# Reshaping a minibinder against a Cyanovirin-N domain

Our target was a Cyanovirin-N domain-containing protein from Pezizomycotina.

Target sequence: MSFYQSALSFELDDDHILKAVLQDEDGEERESELDLNHIIGNNDGTFEWGGQNFKDSASDIELHREGDEEVPILRARLNNVEGEEIDADINLAERITNDNGNLVFV

Starting binder: DERRAEARRLIEEMLRAYRAGNLDEVRAAARRYLALNGEPLPEEEDELFDEILREYGERLEEGYESGNPNNAVAFLAAIKKRRAERAQ

Predicted structure:
Amino acid sequence: MSFYQSALSFELDDDHILKAVLQDEDGEERESELDLNHIIGNNDGTFEWGGQNFKDSASDIELHREGDEEVPILRARLNNVEGEEIDADINLAERITNDNGNLVFV
Amino acid sequence: DERRAEARRLIEEMLRAYRAGNLDEVRAAARRYLALNGEPLPEEEDELFDEILREYGERLEEGYESGNPNNAVAFLAAIKKRRAERAQ
């Protein structure tokens, strides 16, 4: 199950730390953090799952809730190989889950 | 275009120089890359460059081995960012 569907709240801290209040398997509220710099990189101006340190070459980093379902979209301008800033986005729900109250990269 | 090709060439040159242990050539390639974007690295900031280079060393080595330029892009962006922070 993707994390946002069972989260009471979530936000982005310091442009790279995903913080959430999640429900665990017993329905209890748990706070969890996941450093996106450890799991997301920049591939020539596009976000890349499994890479690292996207923040080092990013600007205007924002976490958006998009659509009626409020899907968690990370948006930024990423430097490509030329050093140009390219608008990029990535759907955090694709690879981040709630595992018994913990944010987990899968 | 010609600018993208030059930028990639400078990244490859920088990575090759780093692998060879030729830090003067790493700095020269980085300067030329930054100058393409109108942000030359002054010589008085060589200490900042060296500090960031030490921080990014393993990632540059990985970039050379994989042929992936992204670690070099991050290194170069970090130089720009930290220069701005020091200027305050």
């Amino acid at each position: 199950m993707s994390f946002y569907q069972s989260a009471l709240s979530f936000e982005l801290d310091d442009d790279h730390i995903l913080k959430a209040v999640l429900q665990d398997e017993d329905g209890e509220e748990r706070e969890s953090e996941l450093d996106l710099n450890h799991i997301i990189g920049n591939n020539d101006g596009t976000f890349e799952w499994g890479g690292q340190n996207f923040k080092d070459s990013a600007s205007d980093i924002e976490l958006h809730r998009e659509g009626d379902e409020e899907v968690p979209i990370l948006r930024a301008r990423l430097n490509n190989v030329e050093g140009e800033e390219i608008d990029a986005d990535i759907n955090l729900a694709e690879r981040i889950t709630n595992d018994n109250g913990n944010l987990v990269f899968v | 275009d010609e600018r993208r090709a030059e930028a990639r060439r400078l990244i490859e040159e920088m990575l090759r120089a780093y692998r060879a242990g030729n830090l003067d050539e790493v700095r020269a390639a980085a300067r030329r890359y930054l100058a393409l974007n109108g942000e030359p690295l002054p010589e008085e900031e060589d200490e900042l460059f060296d500090e960031i280079l030490r921080e990014y060393g393993e990632r540059l080595e990985e970039g050379y081995e994989s042929g992936n330029p992204n670690n070099a892009v991050a290194f170069l962006a970090a130089i720009k960012k930290r220069r701005a922070e020091r200027a305050q």

Every structure and every effect on binding here came from computation, not from experiment.

## Y33F

We began in the binder's second helix, where Tyr33 hydrogen-bonded to the backbone of target Val81 and Gly83. With phenylalanine there, the candidate was predicted to bind worse, and the starting design remained the running best. No reliable binding mode emerged. Phenylalanine lacks only the hydroxyl, so those hydrogen bonds probably mattered.

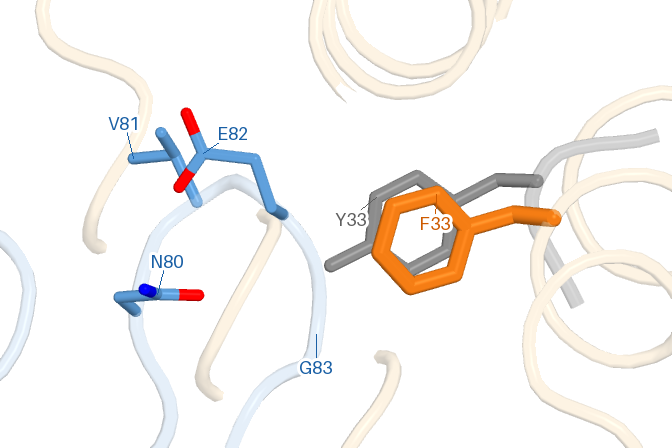
Y33F near target Val81, Glu82 and Gly83, with the old side chain gray, the new one orange and target residues blue. In every panel, a dashed line is a polar contact in that particular model; the text goes by what most predictions agree on, which may be fewer bonds.

## R3K

In the first helix, binder Arg3 only grazed target Glu82. Lysine gave a better predicted binder, which became the running best. Lys3 formed a salt bridge with target Glu84, suggesting that the same charge was better placed on this side chain.

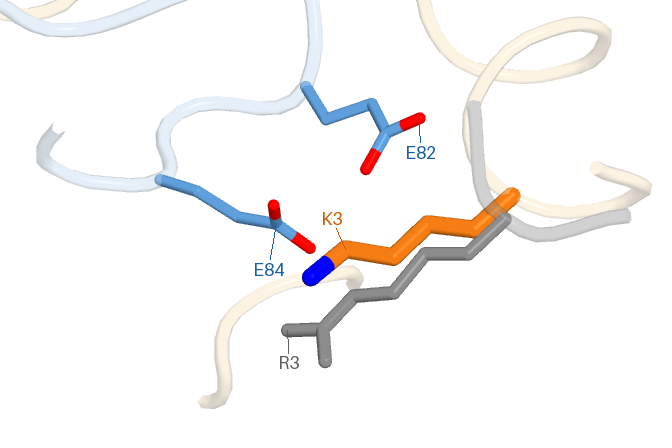
R3K with target Glu82 and Glu84.

## A77Q and A78V

In the fourth helix, binder Ala77 rested against target Ser57, while Ala78 brushed target Asp56. Enlarging both was predicted to destabilize the complex, and neither substitution was kept. The placement became uncertain; crowding was plausible, at either position.

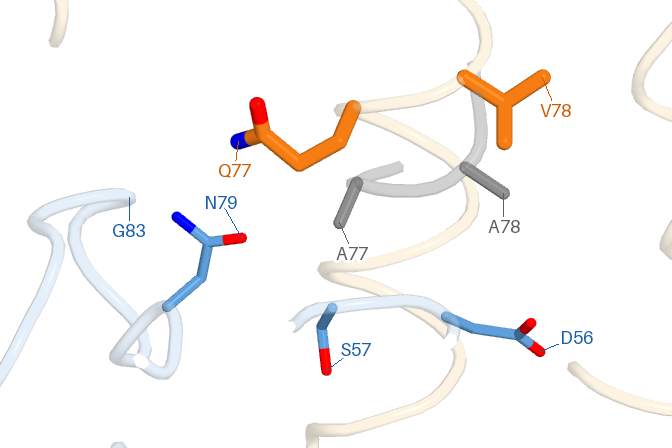
A77Q and A78V near target Asp56, Ser57 and Asn79.

## R8E

Binder Arg8, in the first helix, made only marginal contact with target Val81. The charge-reversed candidate was expected to be a stronger binder and became the running best. Glu8 stayed just as peripheral. Binder Ala7 and Tyr33 gained packing against target Glu82, while binder Tyr56 lost its hydrogen bond to target Asp56. These shifts offered no clear explanation.

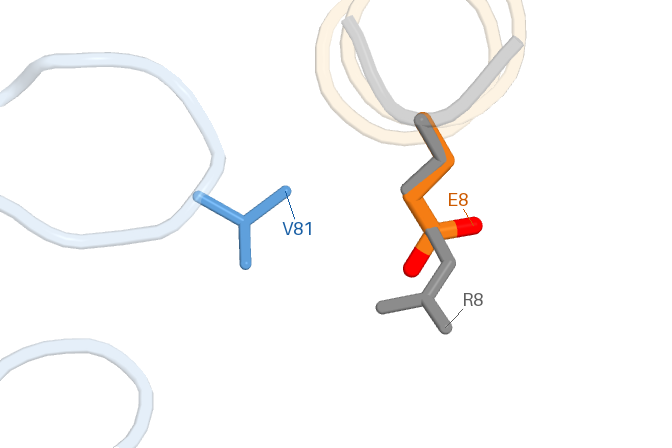
R8E beside target Val81.

## N37H and V73M

Binder Asn37, in the second helix, hydrogen-bonded to the backbone of target Glu82, and Val73, in the fourth, lay against target Asn79. This candidate was a far poorer predicted binder and was dropped. It had no dependable pose. A broken hydrogen bond, an oversized methionine or both could have been responsible.

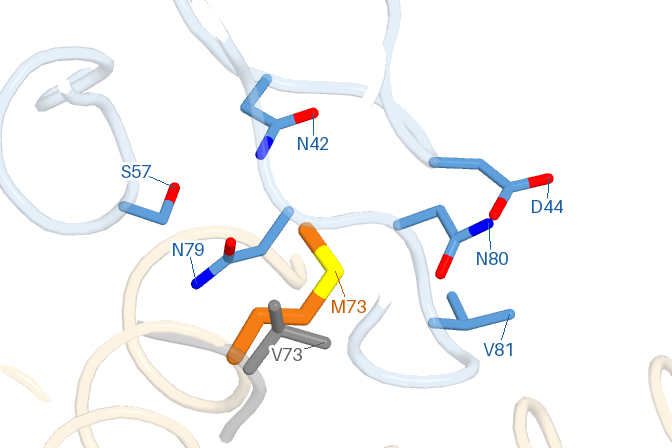
V73M near target Asn79, Asn80 and Val81.

## R59E and K81F

Binder Arg59, in the third helix, formed a salt bridge with target Asp56; Lys81, in the fourth, hydrogen-bonded to the backbone of target Ala58. Together, the substitutions were predicted to stabilize the complex, and both joined the running best. Phe81 lay across target Ser57, Ala58 and Ser59, while Glu59 brought a like charge near Asp56. The ring's packing may have outweighed that repulsion, though neither substitution was tested alone and other contacts shifted too.

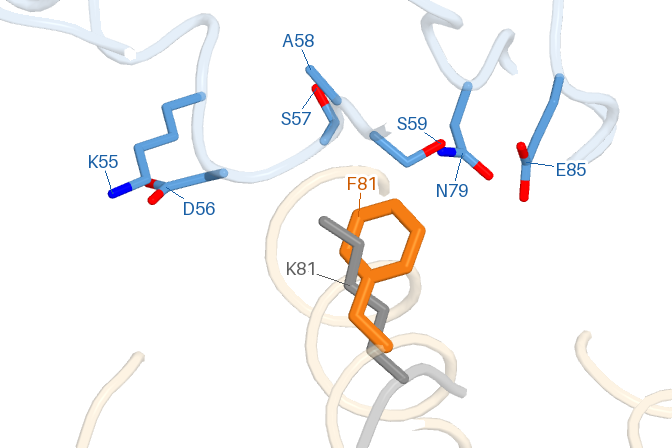
K81F beside target Ser57, Ala58 and Ser59.

## E59D

Next, binder Glu59, close to target Asp56, was shortened to aspartate. Predicted binding was about the same, so the running best kept glutamate. Asp59 still sat near that like charge, and binder Asn70 lost packing against target Asn43. The acid's length apparently mattered little.

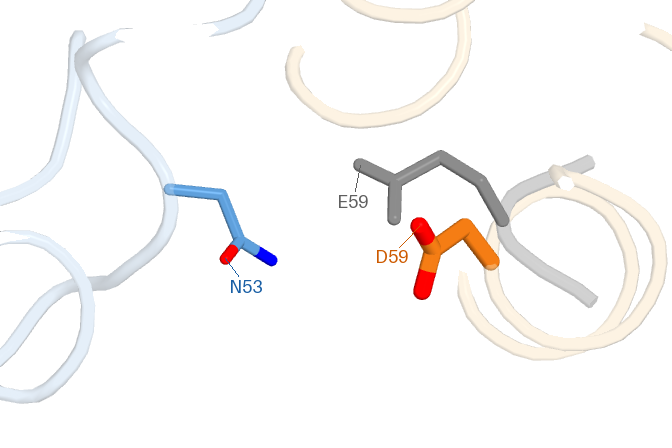
E59D with target Asn53.

## R4H and V73I

Binder Arg4, in the first helix, formed a salt bridge with target Asp44, leaned on Val81 and Glu82, and shared a backbone hydrogen bond with Glu82. Binder Val73 now nestled against target Asn79, Asn80 and Val81. The candidate was predicted to bind far worse and was set aside. Its position on the target was unresolved. Histidine lacks arginine's reach and dependable charge, and isoleucine adds bulk, so either could have hurt.

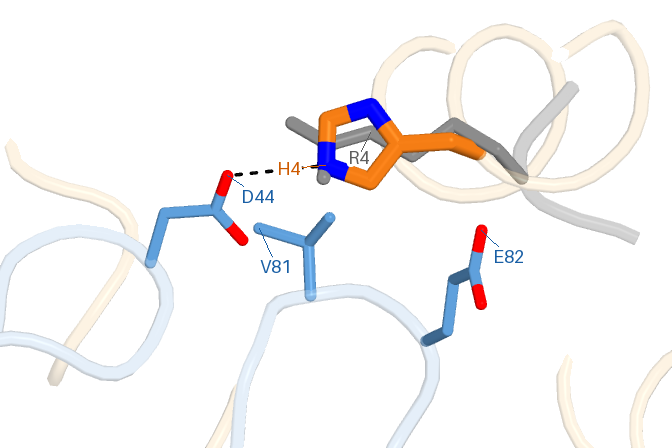
R4H near target Asp44, Val81 and Glu82.

## R4E and K80M

This candidate changed binder Arg4, the partner of target Asp44, along with Lys80 in the fourth helix. Lys80 hydrogen-bonded to target Asn79 and the Gly83 backbone and formed a salt bridge with Glu85. A much weaker binder was expected, and the running best stood. No trustworthy pose was found. Both substitutions removed positive charge facing acidic target residues, and Glu4 may have added repulsion.

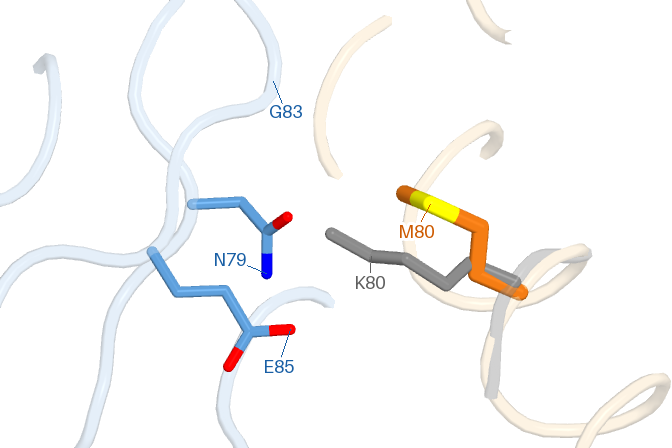
K80M, laid onto the earlier design's pose, near target Asn79, Gly83 and Glu85.

## V73L

Here binder Val73, tucked against target Asn79, Asn80 and Val81, changed alone. Leucine was predicted to destabilize the complex severely and was rejected. The binder had no well-defined placement. Leucine is hydrophobic too, so size or shape was the likely problem, consistent with the methionine and isoleucine candidates.

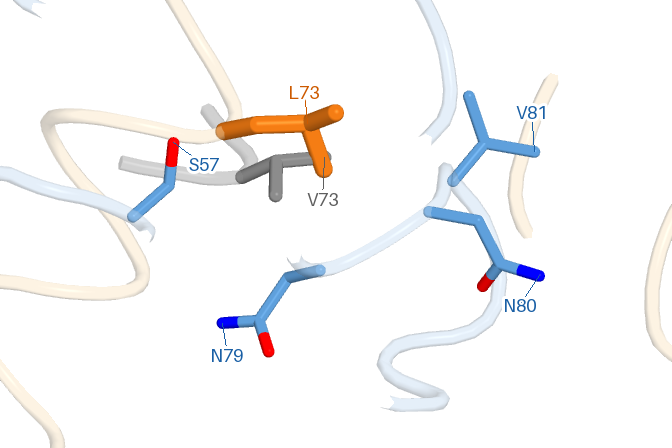
V73L near target Ser57, Asn79, Asn80 and Val81.

## K3R and E62L

Binder Lys3 held its salt bridge with target Glu84, while Glu62, in the third helix, skimmed target Gln52. The pair gave a poorer predicted binder and was not kept. Arg3 again only grazed target Glu82, and Leu62 made no lasting contact. Losing the salt bridge fitted the earlier R3K result, although Leu62 may have contributed.

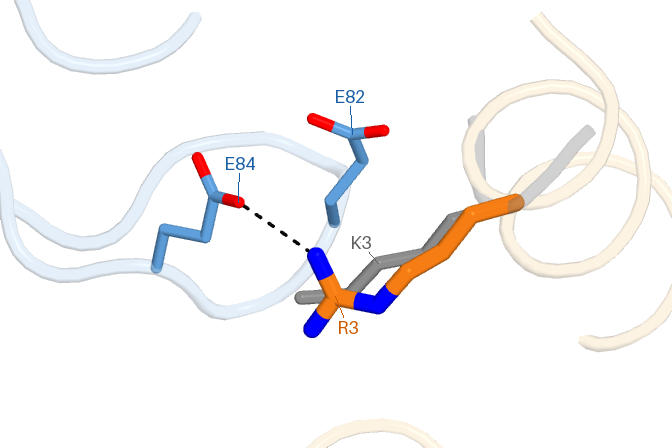
K3R with target Glu82 and Glu84.

## A78T and F81Y

Binder Ala78 lightly touched target Asp56, and Phe81 covered target Ser57, Ala58 and Ser59. With a hydroxyl at each position, the candidate was predicted to bind better and became the running best. Thr78 hydrogen-bonded to the Asp56 backbone. Tyr81 kept the ring's packing and added hydrogen bonds to target Asn79 and Glu85. Both plausibly suited this polar surface, but their contributions were not separated.

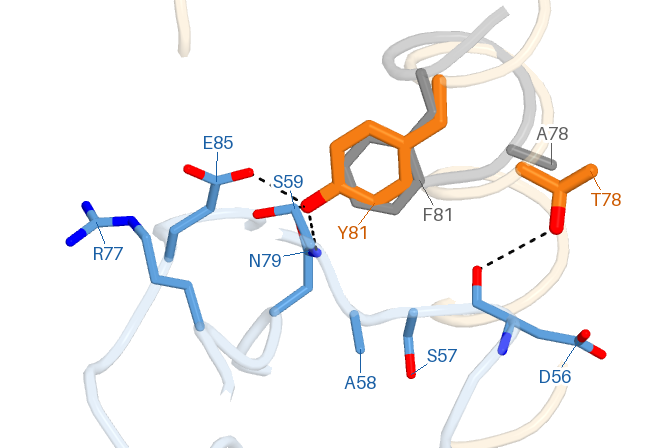
F81Y and A78T near target Asp56, Ser57, Ala58, Ser59, Asn79 and Glu85.

## R4L and Y33V

Binder Arg4 paired with target Asp44, while Tyr33 lay along target Val81, Glu82 and Gly83 and hydrogen-bonded to that stretch of backbone. Predicted binding was far worse with leucine and valine, and both were discarded. No convincing pose remained. Neither side chain could supply the original's polar interactions, a likely cost at both sites.

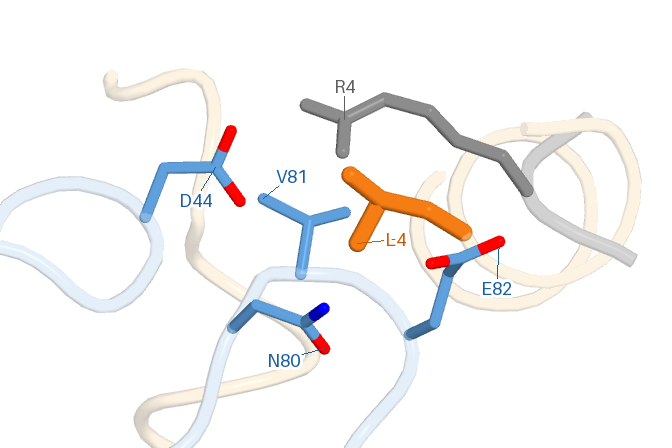
R4L, laid onto the earlier design's pose, near target Asp44, Val81 and Glu82.

## Y81E

Binder Tyr81 spanned target Ser57 through Ser59 and hydrogen-bonded to Asn79 and Glu85. The glutamate candidate was expected to be a much weaker binder, so tyrosine stayed. Glu81 made no persistent target contact, and binder Thr78 lost its hydrogen bond. Removing the ring and placing an acid near target Glu85 probably both hurt.

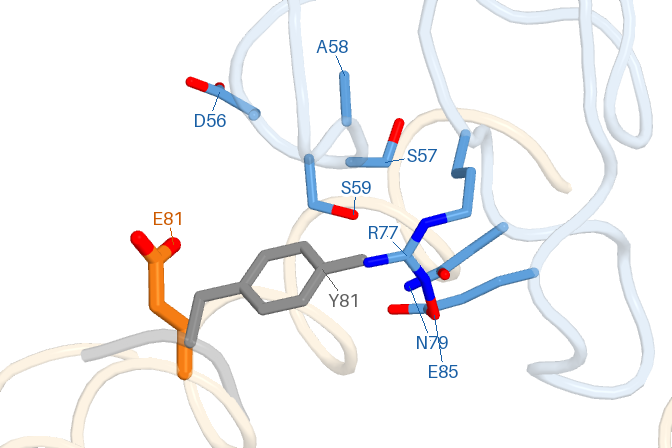
Y81E near target Ser57, Ala58, Ser59, Asn79 and Glu85.

## T78K and K80R

Binder Thr78 hydrogen-bonded to the backbone of target Asp56, and Lys80 to target Asn79 and the Gly83 backbone. These substitutions were predicted to destabilize the complex greatly, leaving the running best unchanged. Arg80 preserved lysine's hydrogen bonds, whereas Lys78 only brushed Asp56. That pointed toward position 78, without clearing the bulkier arginine.

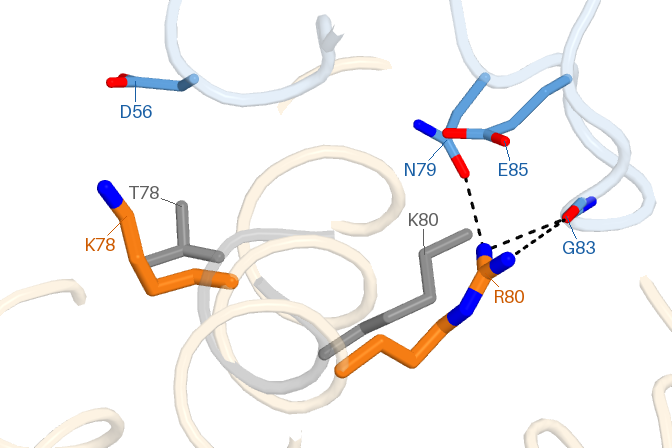
K80R and T78K near target Asp56, Asn79, Gly83 and Glu85.

## T78H and K80N

The same binder residues, Thr78 at target Asp56 and Lys80 at target Asn79 and Gly83, became histidine and asparagine. This was a far poorer predicted binder and was not carried forward. Neither new residue held a steady target contact. Histidine may have fitted badly, and asparagine was probably too short.

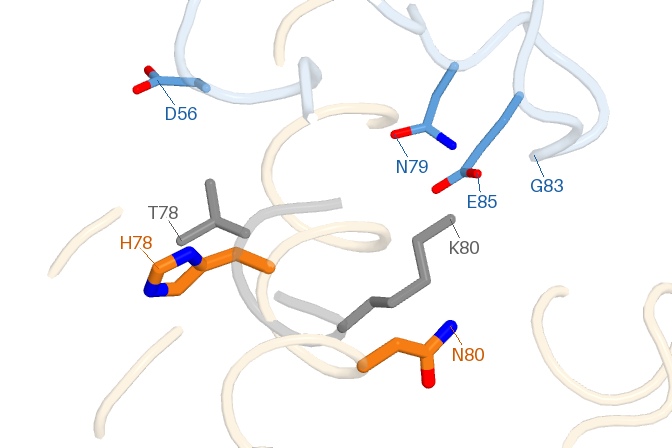
K80N and T78H near target Asp56, Asn79, Gly83 and Glu85.

## K80Q and Y81K

Binder Lys80 and Tyr81 both hydrogen-bonded to target Asn79, with the ring also covering target Ser57 through Ser59. The candidate was predicted to bind much worse, and the running best was retained. Gln80 hardly reached Asn79. Lys81 hydrogen-bonded to the backbone of target Lys55, Asp56 and Ala58, which apparently could not make up for the contacts lost at both positions.

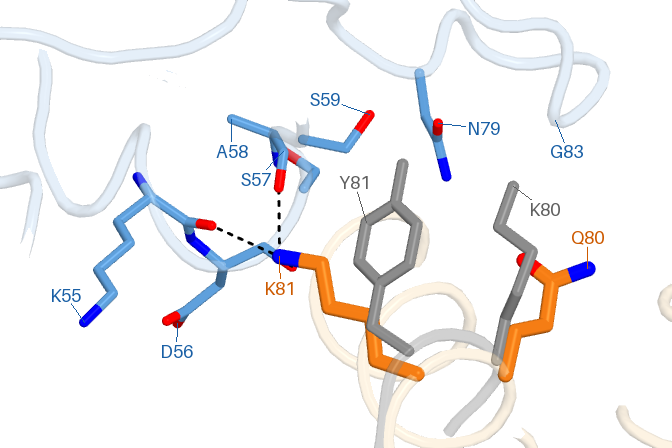
Y81K and K80Q near target Lys55, Asp56, Ala58, Asn79 and Gly83.

## What the predictions favored

The best design overall carried R3K, R8E, R59E, A78T and K81Y. It was predicted to bind far better than the start, with a confidently modelled interface.

Final sequence: DEKRAEAERLIEEMLRAYRAGNLDEVRAAARRYLALNGEPLPEEEDELFDEILREYGEELEEGYESGNPNNAVAFLATIKYRRAERAQ

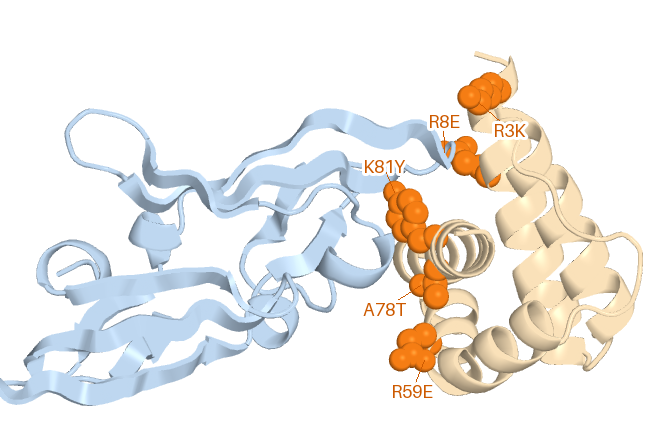
The final complex, with the target pale blue, the binder pale orange and side chains that differ from the start as orange spheres.

The predictions favored well-placed positive charges on the binder's first helix: Lys3 for target Glu84 and Arg4 for target Asp44. Along the target backbone from Val81 to Gly83, they favored hydrogen-bond donors, namely binder Tyr33, Asn37 and Lys80. The evidence for Arg4, Asn37 and Lys80 came only from paired substitutions.

On the fourth helix, they favored compact side chains, Val73 and probably Ala77, near target Asn79 and Ser57. The best design also had Thr78 bonding to the target Asp56 backbone, and Tyr81 covering target Ser57 through Ser59 with its hydroxyl reaching Asn79 and Glu85. Binder Pro69 against target Val81 and Asn70 at target Asn42 and Asn43 also contributed contacts, but were never varied.

The predictions argued against extra bulk at binder position 73, removing the hydroxyl of Tyr33, stripping the charges from Arg4 and Lys80, and replacing the ring at 81 with a charged side chain.